Minibinder design against a Bacteroidota phosphoribosylpyrophosphate synthetase

The target is a phosphoribosylpyrophosphate synthetase from Bacteroidota, or possibly one domain of it. Its binding site spans helices, strands and loops, and mixes nonpolar side chains with polar and charged ones. The binder is a helical protein of 89 residues.

Target sequence: MEYPETTLSETLNLLRKEGYLYDFNLRENLLHCSHNGEAFGPEDLVIDRVFRFEGDSNPDDAAVLYAISSPKVGLKGVLVDGFGISSNEDQHTWLAQVQKA

Starting binder: GPEEGLSEEEKKLIKKSIKTAKKALKNPEKLIMLKIILGKEAEKEALELVKSSKSLEEFAVKAYKKFKKEGYQVKNALAGGIVVYLRNR

This is the structural model for those sequences.
């Protein structure tokens, strides 16, 4: 969706300032929050923004940064997907179930 | 040896993850990404595995098997786990 001119770390810093304080990781079909280990199903979350970084000239260096929120709990965080031509298909399929803002 | 019982696809993933980890050590942006991708729980488990691993190859196979068994996304997590080994061995 978005292709920022800045680096992933600069974009991440801006997202942190906007309240995306935590990290999400997919484990056993649930998205786990770094803050408290709380786990979320796809129906509990909203993808607010998506940023794609192409990396240098190697497709294996591409990355995607998701800004994700939980309206019910009030948590906001990021998920990073990258380092693969095909990226993680299971993670991509899981994220497709999440409502986009 | 440490790769006993692994498919050729699993061995290939492990070798690719080692390459990715070594490249990331030279690139602060990739280190940040791999740390977020790994997550705090898997990082803690990787630190424990460092203590019982005698080589990079042994660590990488153990981390692969453990992360897979515990439901982590191994394609995403393994390189970050190997970074933990390389920085703490």
């Amino acid at each position: 969706m978005e292709y920022p001119e800045t680096t992933l770390s600069e974009t991440l810093n801006l997202l942190r300032k906007e309240g995306y304080l935590y990290d999400f990781n997919l484990r056993e079909n649930l998205l786990h929050c770094s803050h408290n280990g709380e786990a979320f199903g796809p129906e509990d979350l909203v993808i607010d923004r998506v940023f794609r970084f192409e990396g240098d000239s190697n497709p294996d260096d591409a990355a995607v940064l998701y800004a994700i929120s939980s309206p019910k709990v009030g948590l906001k965080g990021v998920l990073v997907d990258g380092f693969g031509i095909s990226s993680n298909e299971d993670q991509h399929t899981w994220l497709a179930q999440v409502q986009k803002a | 040896g440490p790769e006993e019982g692994l498919s050729e696809e699993e061995k290939k993933l492990i070798k690719k993850s080692i390459k990715t980890a070594k490249k990331a050590l030279k690139n602060p942006e990739k280190l940040i990404m791999l740390k977020i991708i790994l997550g705090k729980e898997a990082e803690k488990e990787a630190l424990e595995l460092v203590k019982s691993s005698k080589s990079l190859e042994e660590f990488a196979v153990k981390a692969y098997k453990k992360f897979k068994k515990e439901g982590y996304q191994v394609k995403n997590a393994l390189a970050g786990g190997i970074v933990v080994y390389l920085r703490n061995r």

All structures and binding outcomes here are computed predictions, not measurements. Each round mutates the running best binder and is compared with it.

Round 1. Glu41Asn, Glu70Tyr and Gln73Ser are made together. Glu41 forms a salt bridge with target Arg27, Glu70 hydrogen-bonds to that arginine through its backbone, and Gln73 contacts target Leu26 and Asn88. Predicted affinity falls, and the starting design stays. None of the replacements holds the target firmly, and binder Gly71 and Tyr72 lose hydrogen bonds too, so the loss may be shared.

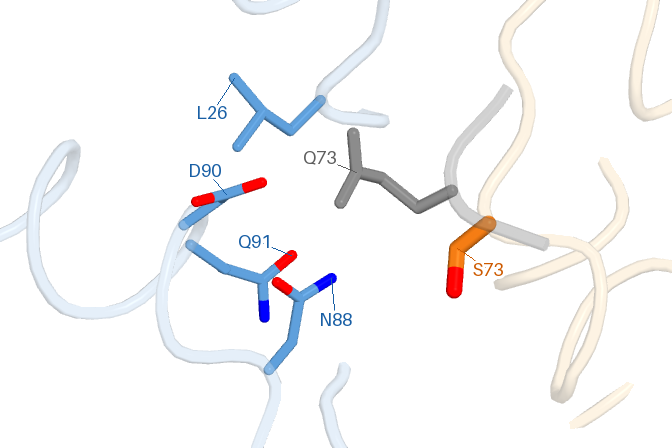
Gln73Ser with target Leu26, Asn88, Asp90 and Gln91, showing the old side chain in gray, the new in orange and target residues in blue. Throughout, dashed lines are the polar contacts of just the one model drawn; some don't hold up in repeat predictions, and the text doesn't count them.

Round 2. Ile37Ser replaces a second-helix residue that rests against target Val80. Predicted affinity is higher, making this the running best. Ser37 lies against target Phe83, which binder Thr20 and Lys30 no longer touch. These shifts do not clearly explain the gain.

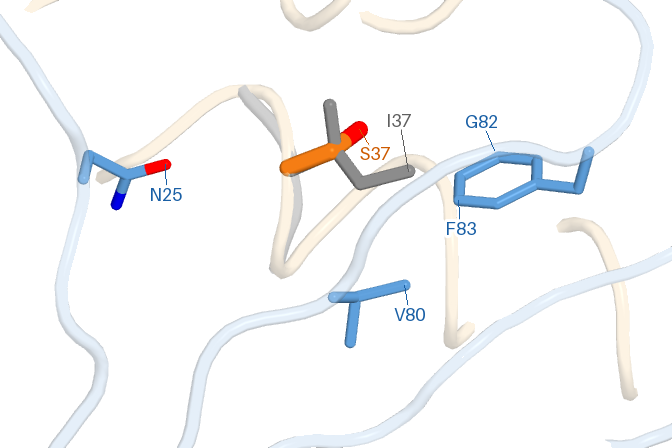
Ile37Ser with target Asn25, Val80, Gly82 and Phe83.

Round 3. Glu70Lys reverses the charge of a fourth-helix residue whose backbone bonds to target Arg27. Predicted affinity holds steady, and Glu70 is retained. Lysine makes the same backbone bond, which probably explains the tolerance.

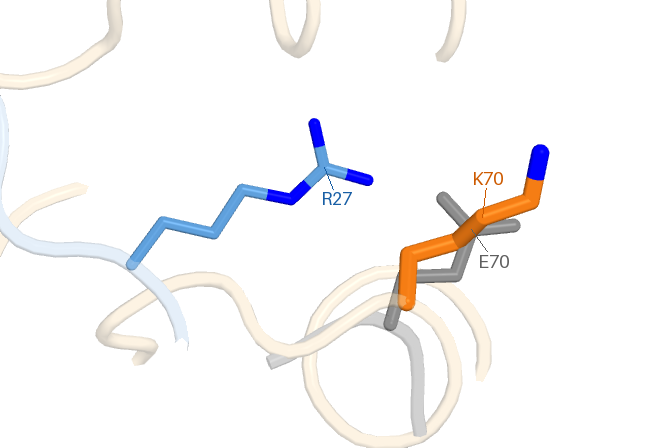
Glu70Lys with target Arg27.

Round 4. This round combines Ser37Ile, Glu48Lys and Asn76Gln. Ser37 touches target Phe83, Glu48 has no lasting contact, and Asn76, in the fifth helix, hydrogen-bonds to target Asn88 and Gln91. Predicted affinity rises, and all three are carried forward. Ile37 returns to target Val80 and adds a backbone bond to target Asn25, while Lys48 stays clear of the interface. Gln76 bonds to target Asp81 and the backbone of Gly82 and Ser86. Its extra reach may help, but this round cannot apportion credit.

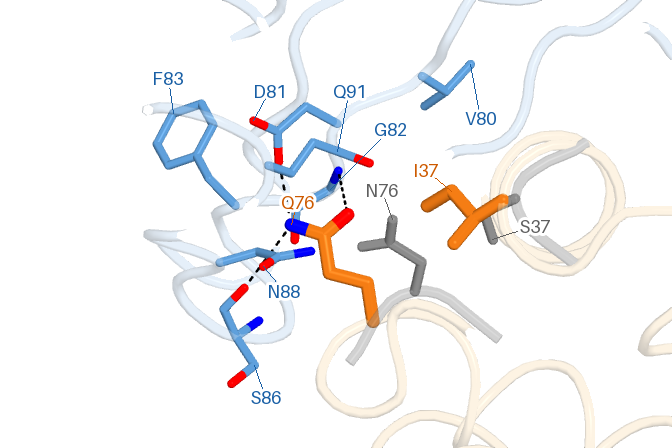
Asn76Gln and Ser37Ile with target Val80, Asp81, Gly82, Phe83, Ser86 and Asn88.

Round 5. Lys16Phe, Thr20Trp and Gly39Leu add bulk. Lys16 pairs with target Asp60 and bonds to the backbone of target Ile85, while Thr20 and Gly39 only graze target Ile85 and Asn25, respectively. Predicted affinity is much lower, and the set is dropped. Phe16 meets target Asp60 and Gly84, Trp20 meets Phe83 and Ile85, and Leu39 meets Asn25. The added packing may not repay the lost polar bonds.

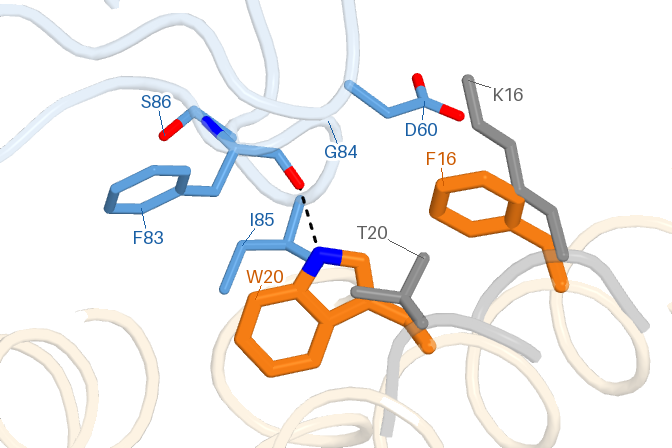
Lys16Phe and Thr20Trp with target Asp60, Phe83, Gly84 and Ile85.

Round 6. Ile36Ser shrinks a second-helix residue that lies against target Asp23 and Val80 and bonds through its backbone to target Asn25. Predicted affinity falls sharply, so Ile36 stays. Serine keeps the backbone bond and touches Val80, but leaves Asp23. It probably fills this space too poorly.

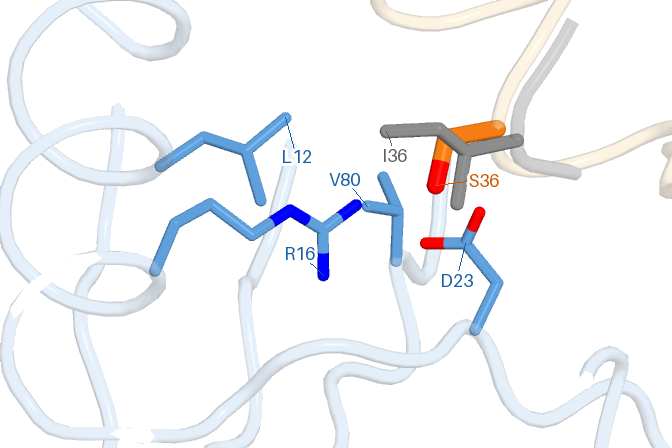
Ile36Ser with target Leu12, Arg16, Asp23 and Val80.

Round 7. Gln73Arg alters the loop residue that leans on target Leu26 and bonds to target Asn88. The result is lower predicted affinity, and Gln73 remains. Arginine keeps both contacts and gains a salt bridge to target Asp90, but binder Lys16, Gly71 and Gln76 lose bonds to the target backbone. Accommodating it may shift the binder.

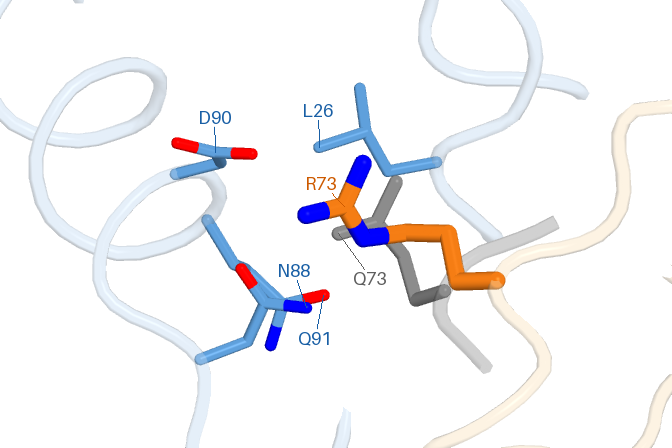
Gln73Arg with target Leu26, Asn88, Asp90 and Gln91.

Round 8. Ile37His changes the residue touching target Val80 and Asn25. Predicted affinity falls a long way, and the mutation is discarded. Histidine preserves those contacts and reaches target Asp81 and Gly82, while binder Lys16, Glu29 and Lys30 lose contacts. Since serine is accepted in round 2, the ring's bulk is a likelier problem than its polarity.

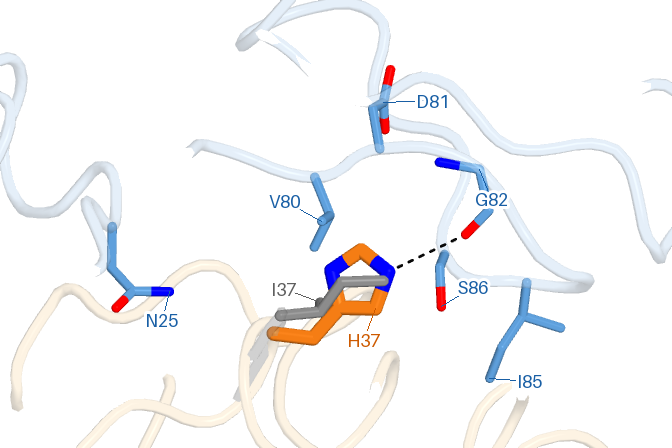
Ile37His with target Asn25, Val80, Asp81 and Gly82.

Round 9. Leu34Asp, Ile36Tyr and Gly71Gln go in together. Leu34 brushes target Ile85, Ile36 contacts target Asp23, Asn25 and Val80, and Gly71 shares a backbone bond with target Glu28. Predicted affinity is far lower, and none is kept. The variant has no reliable modelled placement, so its contacts cannot be read and no single cause can be named.

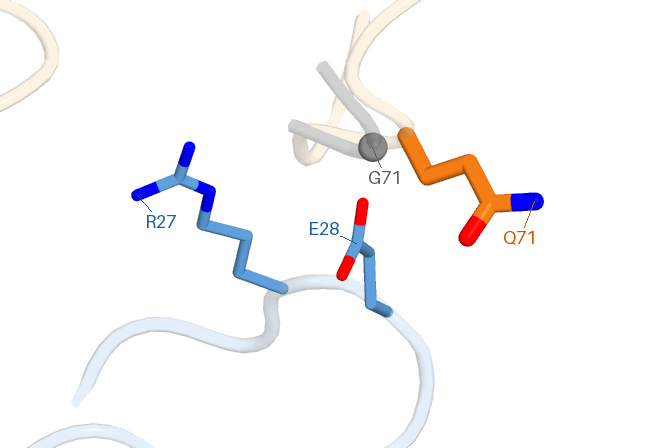
Gly71Gln, laid onto the earlier design's pose, with target Arg27 and Glu28.

Round 10. Leu38Phe enlarges a second-helix residue that only skims target Asn25. Predicted affinity falls steeply, so Leu38 stays. Phenylalanine adds no firm contact, and binder Lys16 and Tyr72 lose hydrogen bonds. The ring may disturb the binder's own packing, though the contacts do not establish this.

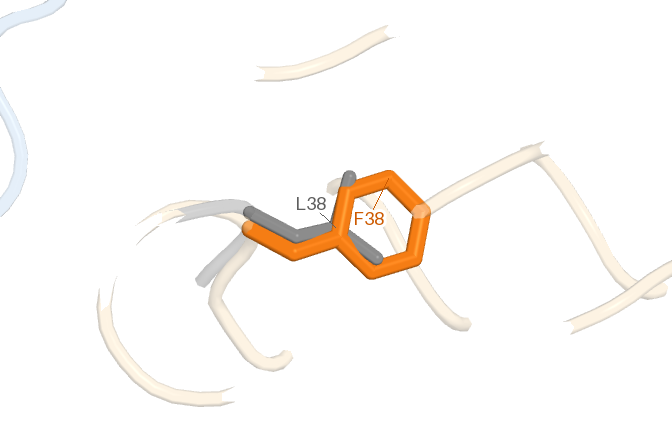
Leu38Phe, with no target residue near enough to draw.

Round 11. Gln76Asn shortens the side chain that bonds to target Asp81, Gly82 and Ser86. With this reversion, predicted affinity is lower, and Gln76 is retained. Asparagine goes back to target Asn88 and Gln91, apparently too short to bridge the loop backbone. This supports a contribution from Gln76 in round 4.

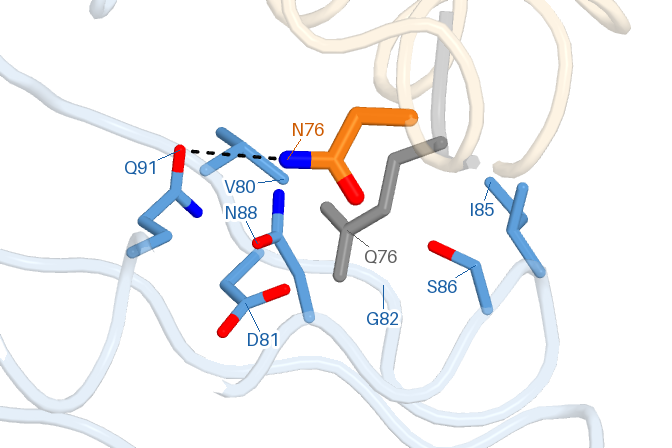
Gln76Asn with target Asp81, Gly82, Ser86, Asn88 and Gln91.

Round 12. Ile32Val trims a second-helix residue in faint contact with target Leu8, Ser9 and Leu12. Predicted affinity is essentially unchanged, and Ile32 stays. Valine touches the same residues just as lightly, suggesting that the missing carbon does little.

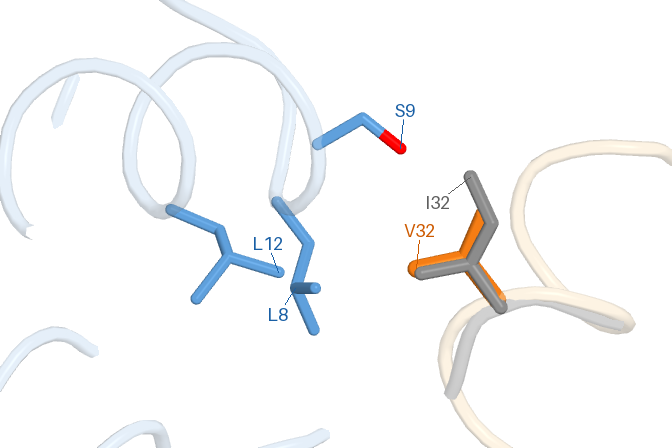
Ile32Val with target Leu8, Ser9 and Leu12.

Round 13. Glu29Thr replaces a second-helix residue that touches target Thr7 and bonds to both the side chain and backbone of target Ser9. Predicted affinity falls, leaving the running best as it is. Threonine contacts target Glu5 instead. It probably lacks the reach and charge that suit glutamate to the start of this target helix.

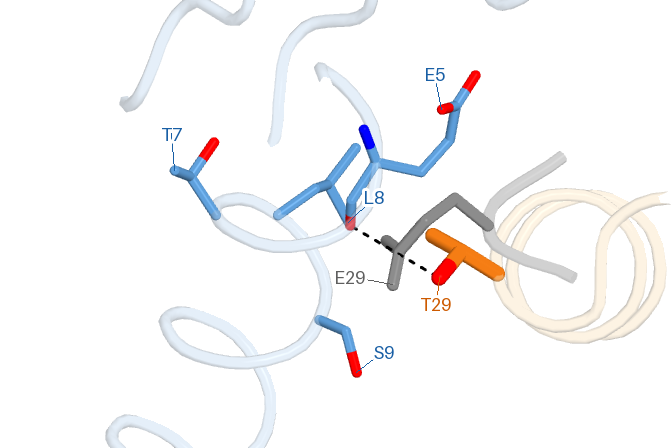
Glu29Thr with target Glu5, Thr7, Leu8 and Ser9.

Round 14. Lys30Leu removes the second helix's salt bridge to target Asp61. Predicted affinity rises, and the variant becomes the running best. Leu30 rests on target Asp60, binder Asn27 now bonds to Asp61, and binder Met33 gains contact with target Leu8 and Asp61. The shorter nonpolar side chain may let its neighbours settle closer, outweighing the lost charge pair.

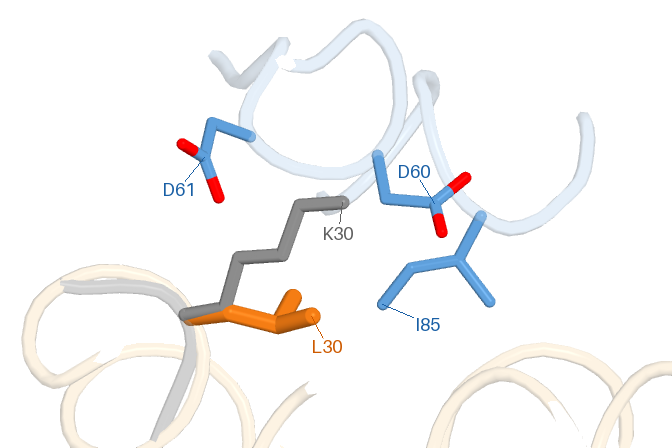
Lys30Leu with target Asp60, Asp61 and Ile85.

Round 15. Gln76Asn is tried with Leu30 present, where Gln76 still bonds to target Asp81, Gly82 and Ser86. This time predicted affinity is much lower, and Gln76 stays. Asparagine bonds only to target Asn88, and binder Asn27 and Leu30 lose their contacts. Glutamine's reach seems to help position the wider interface.

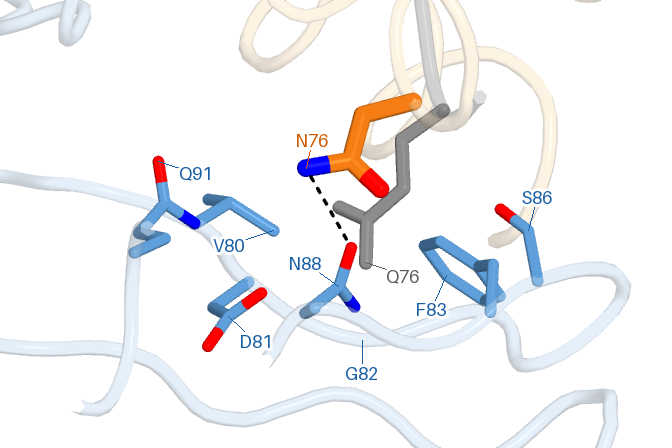
Gln76Asn with target Asp81, Gly82, Ser86 and Asn88.

Round 16. Leu30His, Glu70Tyr and Gln73Glu are combined. Leu30 touches target Asp60, Glu70 has a backbone bond and now a salt bridge to target Arg27, and Gln73 bonds to target Asn88 and the Leu26 backbone. Predicted affinity falls heavily, and all three are dropped. His30 moves to target Phe83, Tyr70 scarcely reaches Arg27, and Glu73, lacking an amide donor, loses the Leu26 bond. Any of these could contribute.

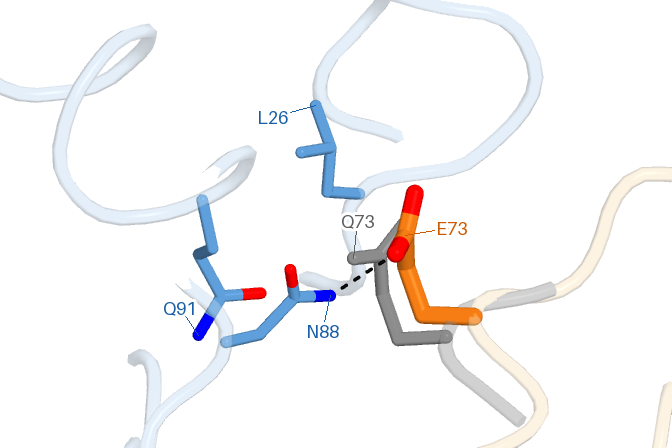
Gln73Glu with target Leu26, Asn88 and Gln91.

Round 17. Lys16Trp replaces the first-helix residue that bonds to the backbone of target Ile85. Predicted affinity is lower, so Lys16 remains. Tryptophan spreads over target Phe83, Ile85 and Ser86, but the bond disappears, as do binder contacts with target Asp60 and Asp61. As may be true in round 5, aromatic packing seems a poor exchange for lysine's bonding.

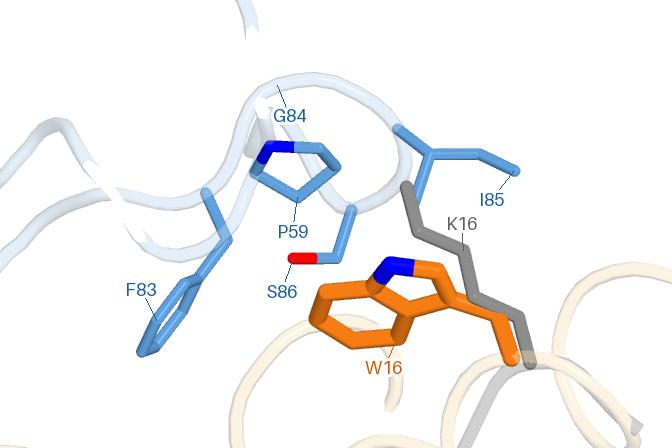
Lys16Trp with target Phe83, Gly84, Ile85 and Ser86.

The best design overall comes from round 14. It differs from the start by Lys30Leu, Glu48Lys and Asn76Gln, with far higher predicted affinity and a confidently modelled interface.

Final binder: GPEEGLSEEEKKLIKKSIKTAKKALKNPELLIMLKIILGKEAEKEALKLVKSSKSLEEFAVKAYKKFKKEGYQVKQALAGGIVVYLRNR

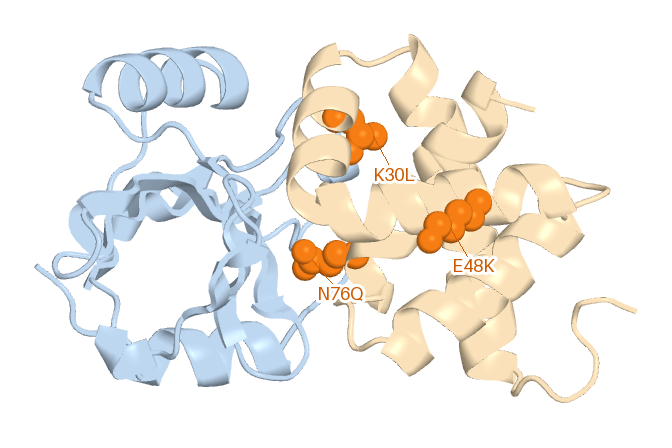
The final complex, with the target in pale blue, the binder in pale orange and side chains that differ from the start as orange spheres.

The predictions favor nonpolar packing around target Val80, bordered by hydrogen bonds. Binder Met33, Ile36 and Ile37 supply that packing, although Met33 is never varied. Position 36 prefers isoleucine to serine, while position 37 accepts either but not histidine. Leucine is favored over lysine at 30, even beside target Asp60 and Asp61.

Around this patch, the predictions favor long polar side chains on the binder: Gln76 for target Asp81, Gly82 and Ser86, Glu29 for target Ser9, Lys16 for target Ile85, and Gln73 for target Leu26 and Asn88. Binder Glu41 and residues 70 to 72 hold target Arg27 and Glu28, though their separate contributions are unresolved. Avoid shortening 29, 36 or 76, placing arginine at 73, or adding rings at 16, 37 or 38. A new contact can accompany lower predicted affinity when existing ones are lost.